The target is UPF0235 protein DYQ86_13920.

Target sequence: MKSPEREPLPFLRQTAEGVTLAVRAQPGAKKTSVLGIYGEGASAQLKIAVQAPPIEGRANEALIAFLADAFSLPRRDVTLVAGETHRSKVFLLRGLTLPQAEQTVARQK

Starting nanobody, numbered sequentially along the chain: QVQLVETGGGLVQPGGSLRLSCTASGFTFSKYIMTWYRQAPGKQRELVAVIDNGNGYTNYTDSVRGRFTISRDNTKNMVYLQMNSLKPEDTAVYYCNVLFDRSWGQGTQVTVSS

Here is the predicted structure of the unmutated complex.
Amino acid sequence: MKSPEREPLPFLRQTAEGVTLAVRAQPGAKKTSVLGIYGEGASAQLKIAVQAPPIEGRANEALIAFLADAFSLPRRDVTLVAGETHRSKVFLLRGLTLPQAEQTVARQK
Amino acid sequence: QVQLVETGGGLVQPGGSLRLSCTASGFTFSKYIMTWYRQAPGKQRELVAVIDNGNGYTNYTDSVRGRFTISRDNTKNMVYLQMNSLKPEDTAVYYCNVLFDRSWGQGTQVTVSS
Repeated sequence: MKSPEREPLPFLRQTAEGVTLAVRAQPGAKKTSVLGIYGEGASAQLKIAVQAPPIEGRANEALIAFLADAFSLPRRDVTLVAGETHRSKVFLLRGLTLPQAEQTVARQK
Repeated sequence: QVQLVETGGGLVQPGGSLRLSCTASGFTFSKYIMTWYRQAPGKQRELVAVIDNGNGYTNYTDSVRGRFTISRDNTKNMVYLQMNSLKPEDTAVYYCNVLFDRSWGQGTQVTVSS
């Protein structure tokens, strides 16, 4: 397995089932959008502002929808695998390879 | 409309340097993570470098780490790639882009001749 510190986007990691994406969620936004990169080195996360009410589970649902659209996947292929109740979350993007995730053609709206 | 225009490519000897520039328009540049990609003939486009939207985070693919430097100027809507110690394997068309965006410019050709 490649070292995450040796890749330009260490918040993406290849697995046997697809690619994991490390996310830092910022709830309470007016629109779900990418804010930047949070942290450094191998622990860097993609920081995402999340438009969702402050109700448990709604931010996760909003993130799943956002990521499915961004990576052109069906929602069933985006699953939360860690951090259900924490701002630091990990999602599995099923069926992608790391090069595909790095070069994903997505609509950002 | 997002527009990205890459300039600064050219023919250079191994060991030489080039500075690529990318002019961005049609979006709020300062809000987005910017990248450089390259594509050599017959190969897939590969991510080379990334720069965050203002907090100083940068990162690079291993083959260019220590030789290339990405930077940006949010007041001019510009992103740059300083390429030092160029090798023949750096020969490619170089593209800037917004992270995860589908809009590509024409790119700028870099040729490192022996």

All structures and binding changes here are computed predictions, and none has been confirmed by measurement.

We begin with L99W, in the nanobody's CDR3, and the swap is computed to be unfavorable. Tryptophan offers a much larger surface than leucine, but neither version settles on the target reliably, so we have no contacts to explain the result. The starting sequence remains the template, our name for the best design so far.

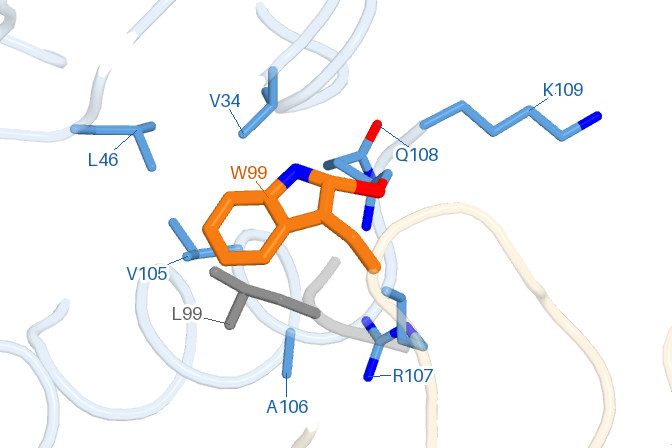
L99W near target V34, L46 and V105, with the old side chain in gray, the new one in orange and target residues in blue. These views use one predicted model apiece and draw its polar contacts as dashes; the text counts only contacts that most of the models share.

Trial 2 is Y57V, in CDR2, and the predicted effect is negative. An aromatic ring and its hydroxyl give way to a short, branched side chain. With the placement uncertain both before and after, we cannot tie this to any lost contact. The template keeps its tyrosine.

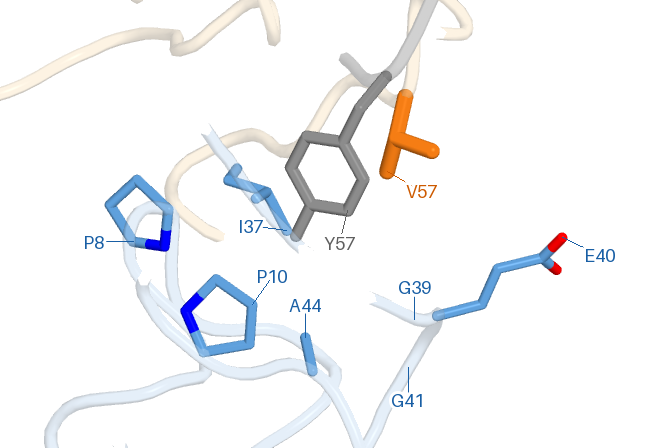
Y57V with target P8, P10 and I37.

Now to CDR1, where I33T is expected to reduce affinity. Threonine is branched like isoleucine, but smaller and more polar. Again there is no trustworthy complex to tell us which property matters, and isoleucine stays.

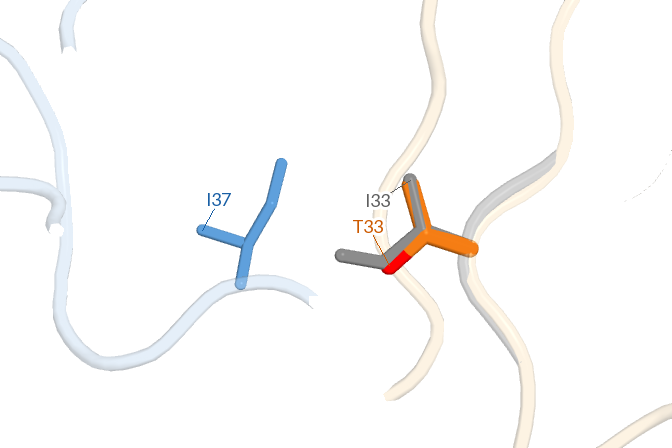
I33T beside target I37, with the old binder laid onto the new pose.

Trial 4 returns to CDR3 with L99F, and this variant is predicted to bind more weakly. Phenylalanine is a smaller aromatic than tryptophan, and it too leaves the binding mode unresolved. Simply putting a ring at this position does not appear to help the starting sequence.

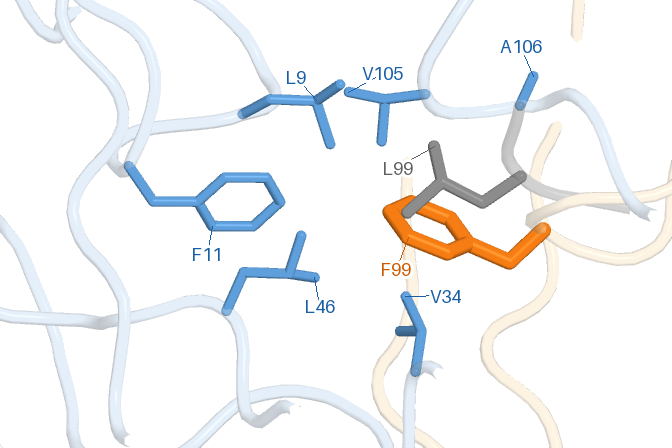
L99F among target L9, F11, V34 and L46.

With D52R, in CDR2, predicted affinity is lower. The swap reverses a charge and lengthens the side chain. It is tempting to blame electrostatics, but neither model is dependable enough to identify a partner on the target. We keep the aspartate.

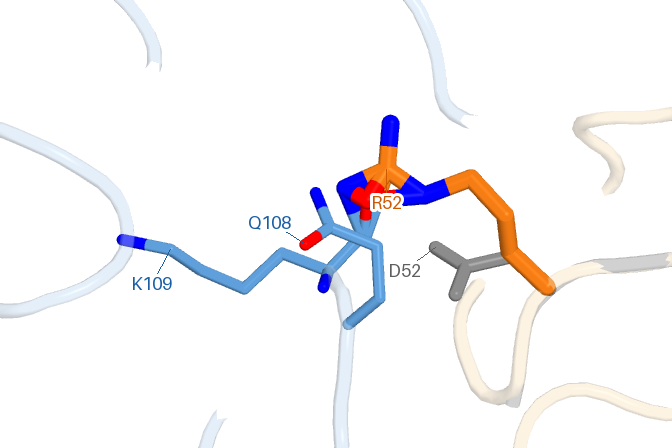
D52R near target Q108 and K109, with the old binder laid onto the new pose.

Trial 6 combines D52Y/F100L, and the pair is computed to be unfavorable. CDR2 trades a charge for a ring, while CDR3 trades a ring for an aliphatic side chain. The docking is still uncertain, and because the swaps arrive together, we cannot assign the loss to either. Neither is carried forward from this trial.

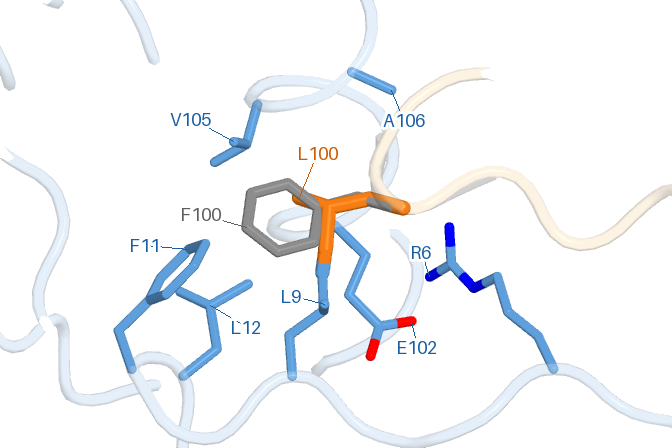
F100L with target L9, F11 and V105, with the old binder laid onto the new pose.

Next comes N59F, in CDR2, whose predicted effect is negative. Asparagine can donate and accept hydrogen bonds through its side chain, whereas phenylalanine offers a nonpolar face. The models do not establish what either one touches, and the template is unchanged.

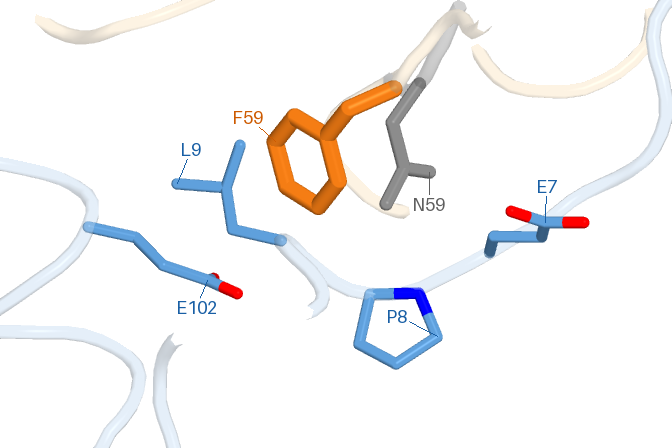
N59F near target E7, P8 and L9, with the old binder laid onto the new pose.

In trial 8, L99I is expected to reduce affinity. This swap keeps the size and hydrophobicity and only moves the branch point closer to the backbone. No convincing interface emerges to account for the difference, so we are still working from the starting sequence.

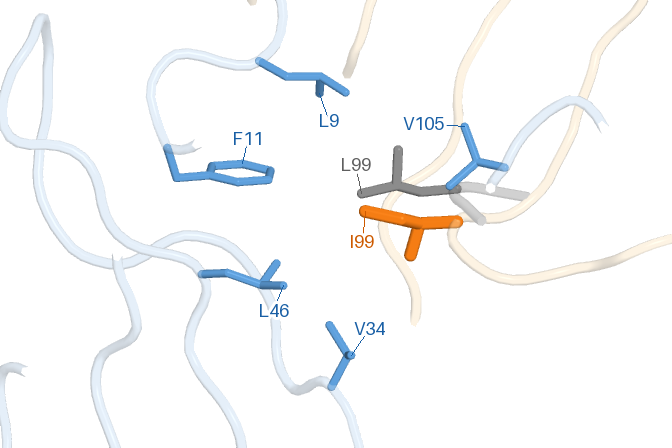
L99I with target L9, F11, V34 and L46.

Trial 9 joins a CDR1 swap to a CDR3 swap, Y32P/L99W, and the variant is predicted to bind more tightly. Now we have an interface to look at. The nanobody's P32 rests against V34 and L35 on a target strand, while its W99 meets L9 and F11 in a target loop. Both are nonpolar side chains on nonpolar surfaces.

Remember that L99W alone was computed to be unfavorable, so adding the proline makes the difference in this background. Perhaps its compact, rigid ring shapes CDR1 to fit the strand, letting the tryptophan find its place. We have not seen Y32P alone, so we cannot say whether it needs the tryptophan. Both swaps enter the template.

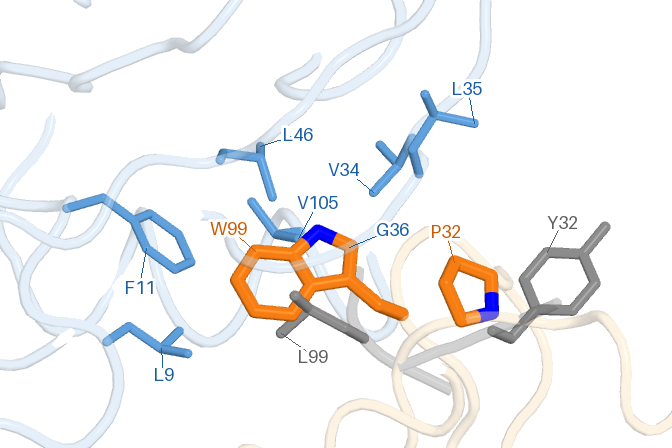
Y32P/L99W with target L9, F11, V34, L35 and G36.

On that template we make N53T/R102G, and the predicted effect is strongly positive. Position 53, in CDR2, has no consistent contact with the target as either residue. In CDR3, the nanobody's R102 had a salt bridge to target D69, whereas the glycine only grazes target V105 and A106. The nanobody's D52 also stops resting against target G36.

So the prediction improves while contacts disappear, and the contacts do not explain it. Glycine might let CDR3 adopt a better shape, but the two swaps are not separated and neither can take the credit. We carry both forward.

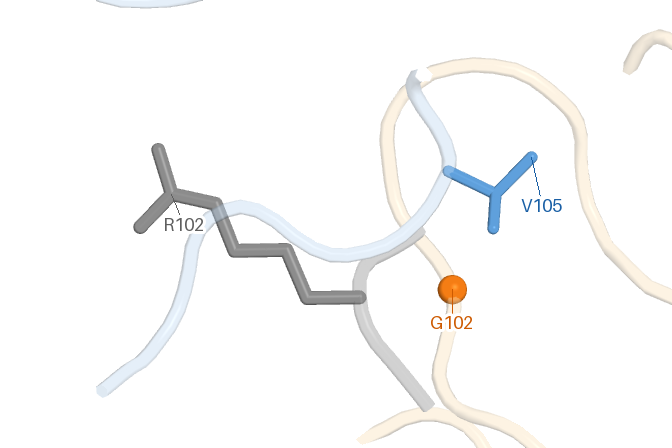
R102G beside target V105, with the old binder laid onto the new pose.

Trial 11 is I33V/V50I, and predicted affinity is much lower. In the template, the nanobody's I33 lies against target G36 and I37, and its V50, in CDR2, against target P8 and L9. One swap removes a carbon and the other adds one, yet the variant no longer has a reliable placement. These nonpolar contacts may depend on a close fit, although we cannot tell which swap disturbs it. The template stands.

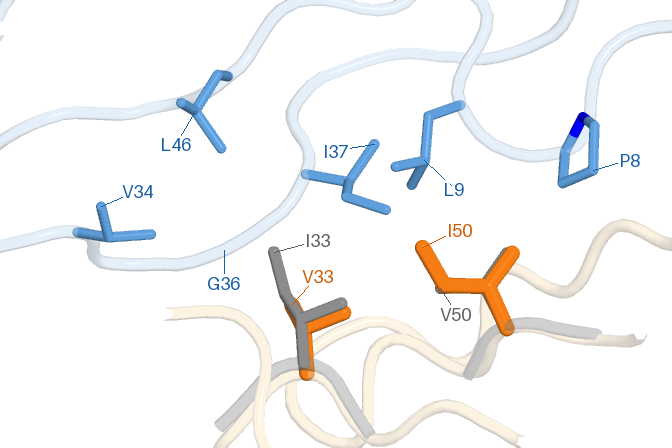
I33V/V50I with target P8, L9, G36 and I37, the variant laid onto the earlier design's pose.

Now we take F100L on its own, and it is expected to enhance affinity greatly. The CDR3 phenylalanine was in contact with target V34, F66, A70 and F71. Leucine keeps F71, gives up the others and reaches target T104, with which it also forms a hydrogen bond from backbone to backbone.

A plausible reading is that the smaller side chain lets the two main chains approach each other while preserving a hydrophobic contact. This same swap was part of an unfavorable prediction in trial 6, but there it came with D52Y, on a sequence with no settled binding mode. Here it stands alone, and L100 joins the template.

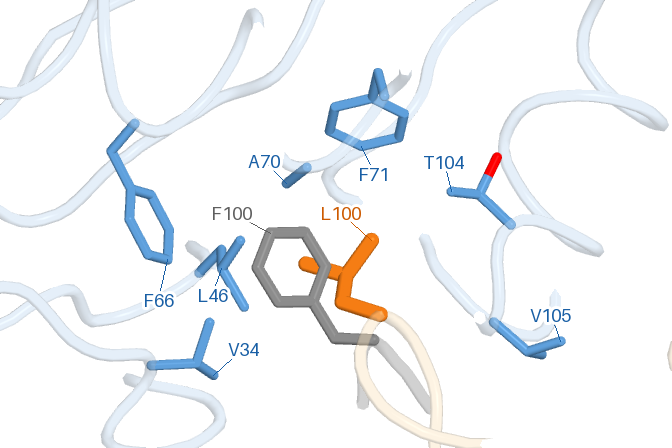
F100L among target V34, F66, A70, F71 and T104.

Trial 13 is Y57F, and its predicted effect is probably negative. The CDR2 tyrosine leans on target I37. Phenylalanine keeps that contact and adds target P10, and the nanobody's N59 gains a hydrogen bond to the backbone of target E5. Those gains do not account for a decline, and no hydrogen bond to the target is seen for the hydroxyl we removed. Tyrosine stays, with some doubt.

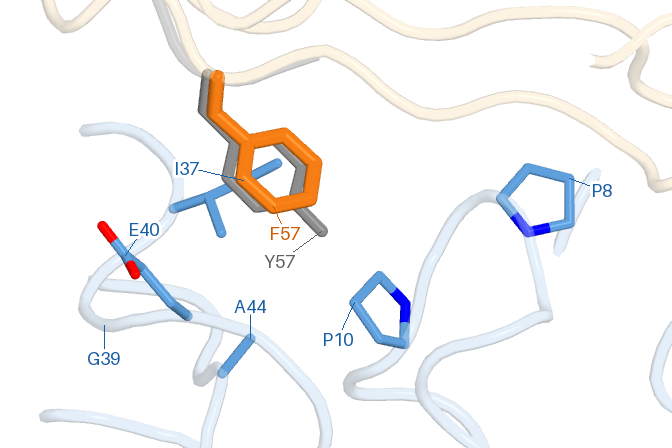
Y57F with target P8, P10 and I37.

With P32H/N97W, the nanobody is predicted to bind far more weakly. In the template, P32 fits against target V34, L35 and G36, and N97, in CDR3, touches target V105. Both replacements are bulkier, and the model can no longer place the binder with any certainty. Crowding at either site or the loss of proline's rigidity could be responsible. We keep neither swap.

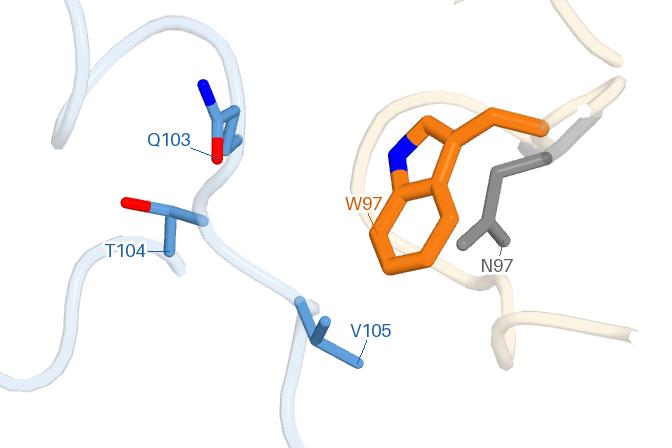
N97W beside target Q103, T104 and V105.

Trial 15 is N97M, and predicted affinity is essentially unchanged. Methionine touches target V105 just as asparagine does. That suggests the position accepts either a small polar side chain or a flexible nonpolar one, with no evident reward for the added hydrophobicity. The template retains asparagine.

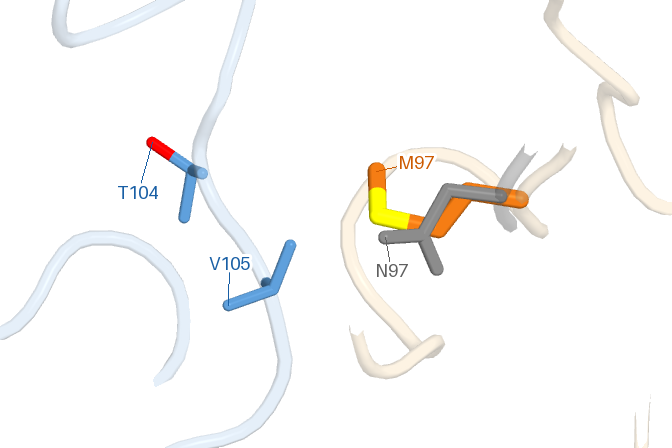
N97M next to target T104 and V105.

Then we have P32S, which is computed to be highly unfavorable. Proline's contacts with target V34, L35 and G36 give way to a complex with no dependable arrangement. Serine is small, so excess bulk is an unlikely cause. Since the designs with tyrosine or histidine here also lack a settled placement, I infer that proline's backbone constraint, its nonpolar ring or both are important. Proline stays.

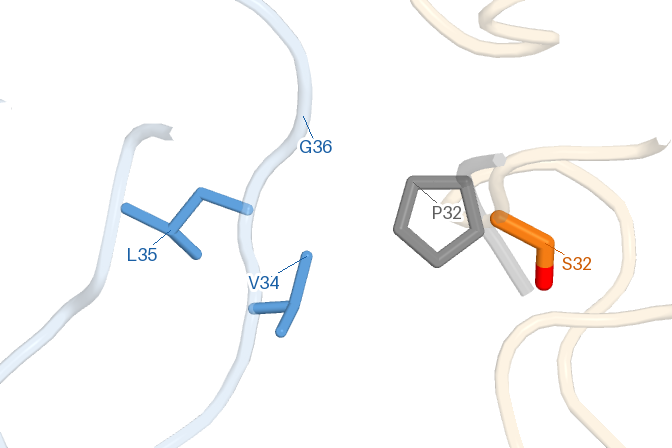
P32S with target V34, L35 and G36, the variant laid onto the earlier design's pose.

Trial 17 pairs I33M/N59R, and it is expected to reduce affinity sharply. The template's I33 covers target G36 and I37, while its N59 sits against target P8 and hydrogen bonds to the backbone of E7 and P8. With the longer, more flexible replacements, the binding mode becomes uncertain. Methionine may fit the strand poorly, or arginine may overshoot the backbone that asparagine reaches, and this trial cannot distinguish the two. The template is unchanged.

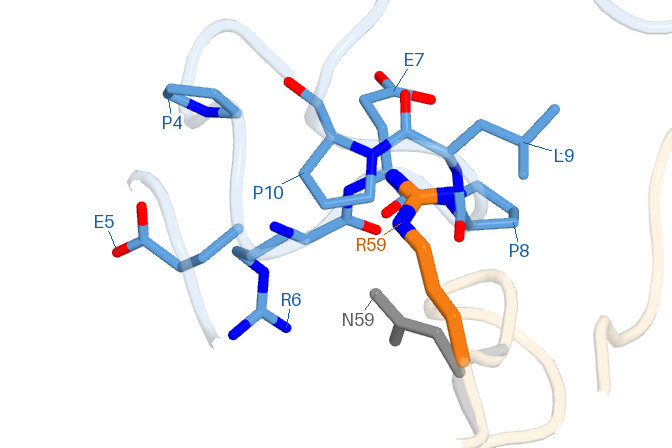
N59R along target E5, R6, E7 and P8, the variant laid onto the earlier design's pose.

The best design overall is therefore the one from trial 12, carrying Y32P/N53T/L99W/F100L/R102G. It is predicted to bind far more tightly than the starting nanobody, and its interface is modelled with confidence.

Its sequence: QVQLVETGGGLVQPGGSLRLSCTASGFTFSKPIMTWYRQAPGKQRELVAVIDTGNGYTNYTDSVRGRFTISRDNTKNMVYLQMNSLKPEDTAVYYCNVWLDGSWGQGTQVTVSS

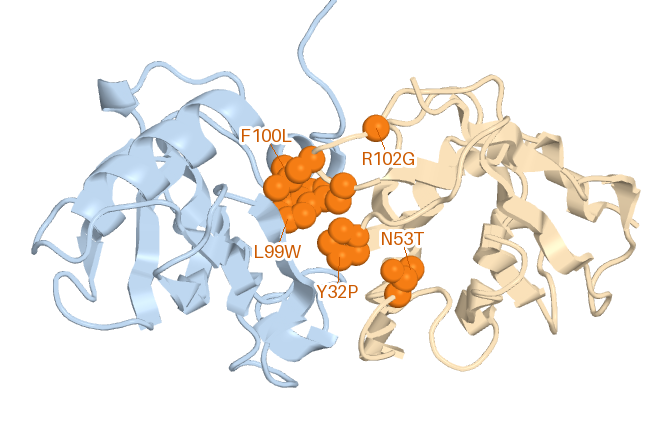
The whole final complex, with the target in pale blue, the binder in pale orange and the side chains that differ from the start as orange spheres.

So what does this target want from a binder? The predictions favor nonpolar side chains of well-matched shape. Against the target strand from V34 to I37, that means proline at binder position 32 and isoleucine at 33. With the proline in place, the large ring of binder W99 contacts target L9, F11, L12, L46 and F71, and the residue hydrogen bonds to the backbone of target A101 and E102. Beside it, leucine is preferred to phenylalanine at 100, touching target F71 and pairing with the backbone of T104.

Around this core, the model uses short polar side chains to reach the target's backbone: binder D52 and N55 for I37, and binder N59 for E7 and P8. Binder L47 and V50 cover target P8 and L9, and Y57 leans on target I37. The framework also contributes, though it is untested by swaps. Its Y37 and R45 hydrogen bond to target E102 and Q103 respectively, D62 and R65 engage target R6, and W104 lies against target V105.

The predictions favor keeping T53 and G102 together, even at the cost of a salt bridge, and they tolerate methionine at 97. They argue against replacing P32, and against the paired changes in size at 33 and 50 or at 33 and 59. Above all, they favor a close fit at binder positions 32, 99 and 100 over simply adding bulk or contacts.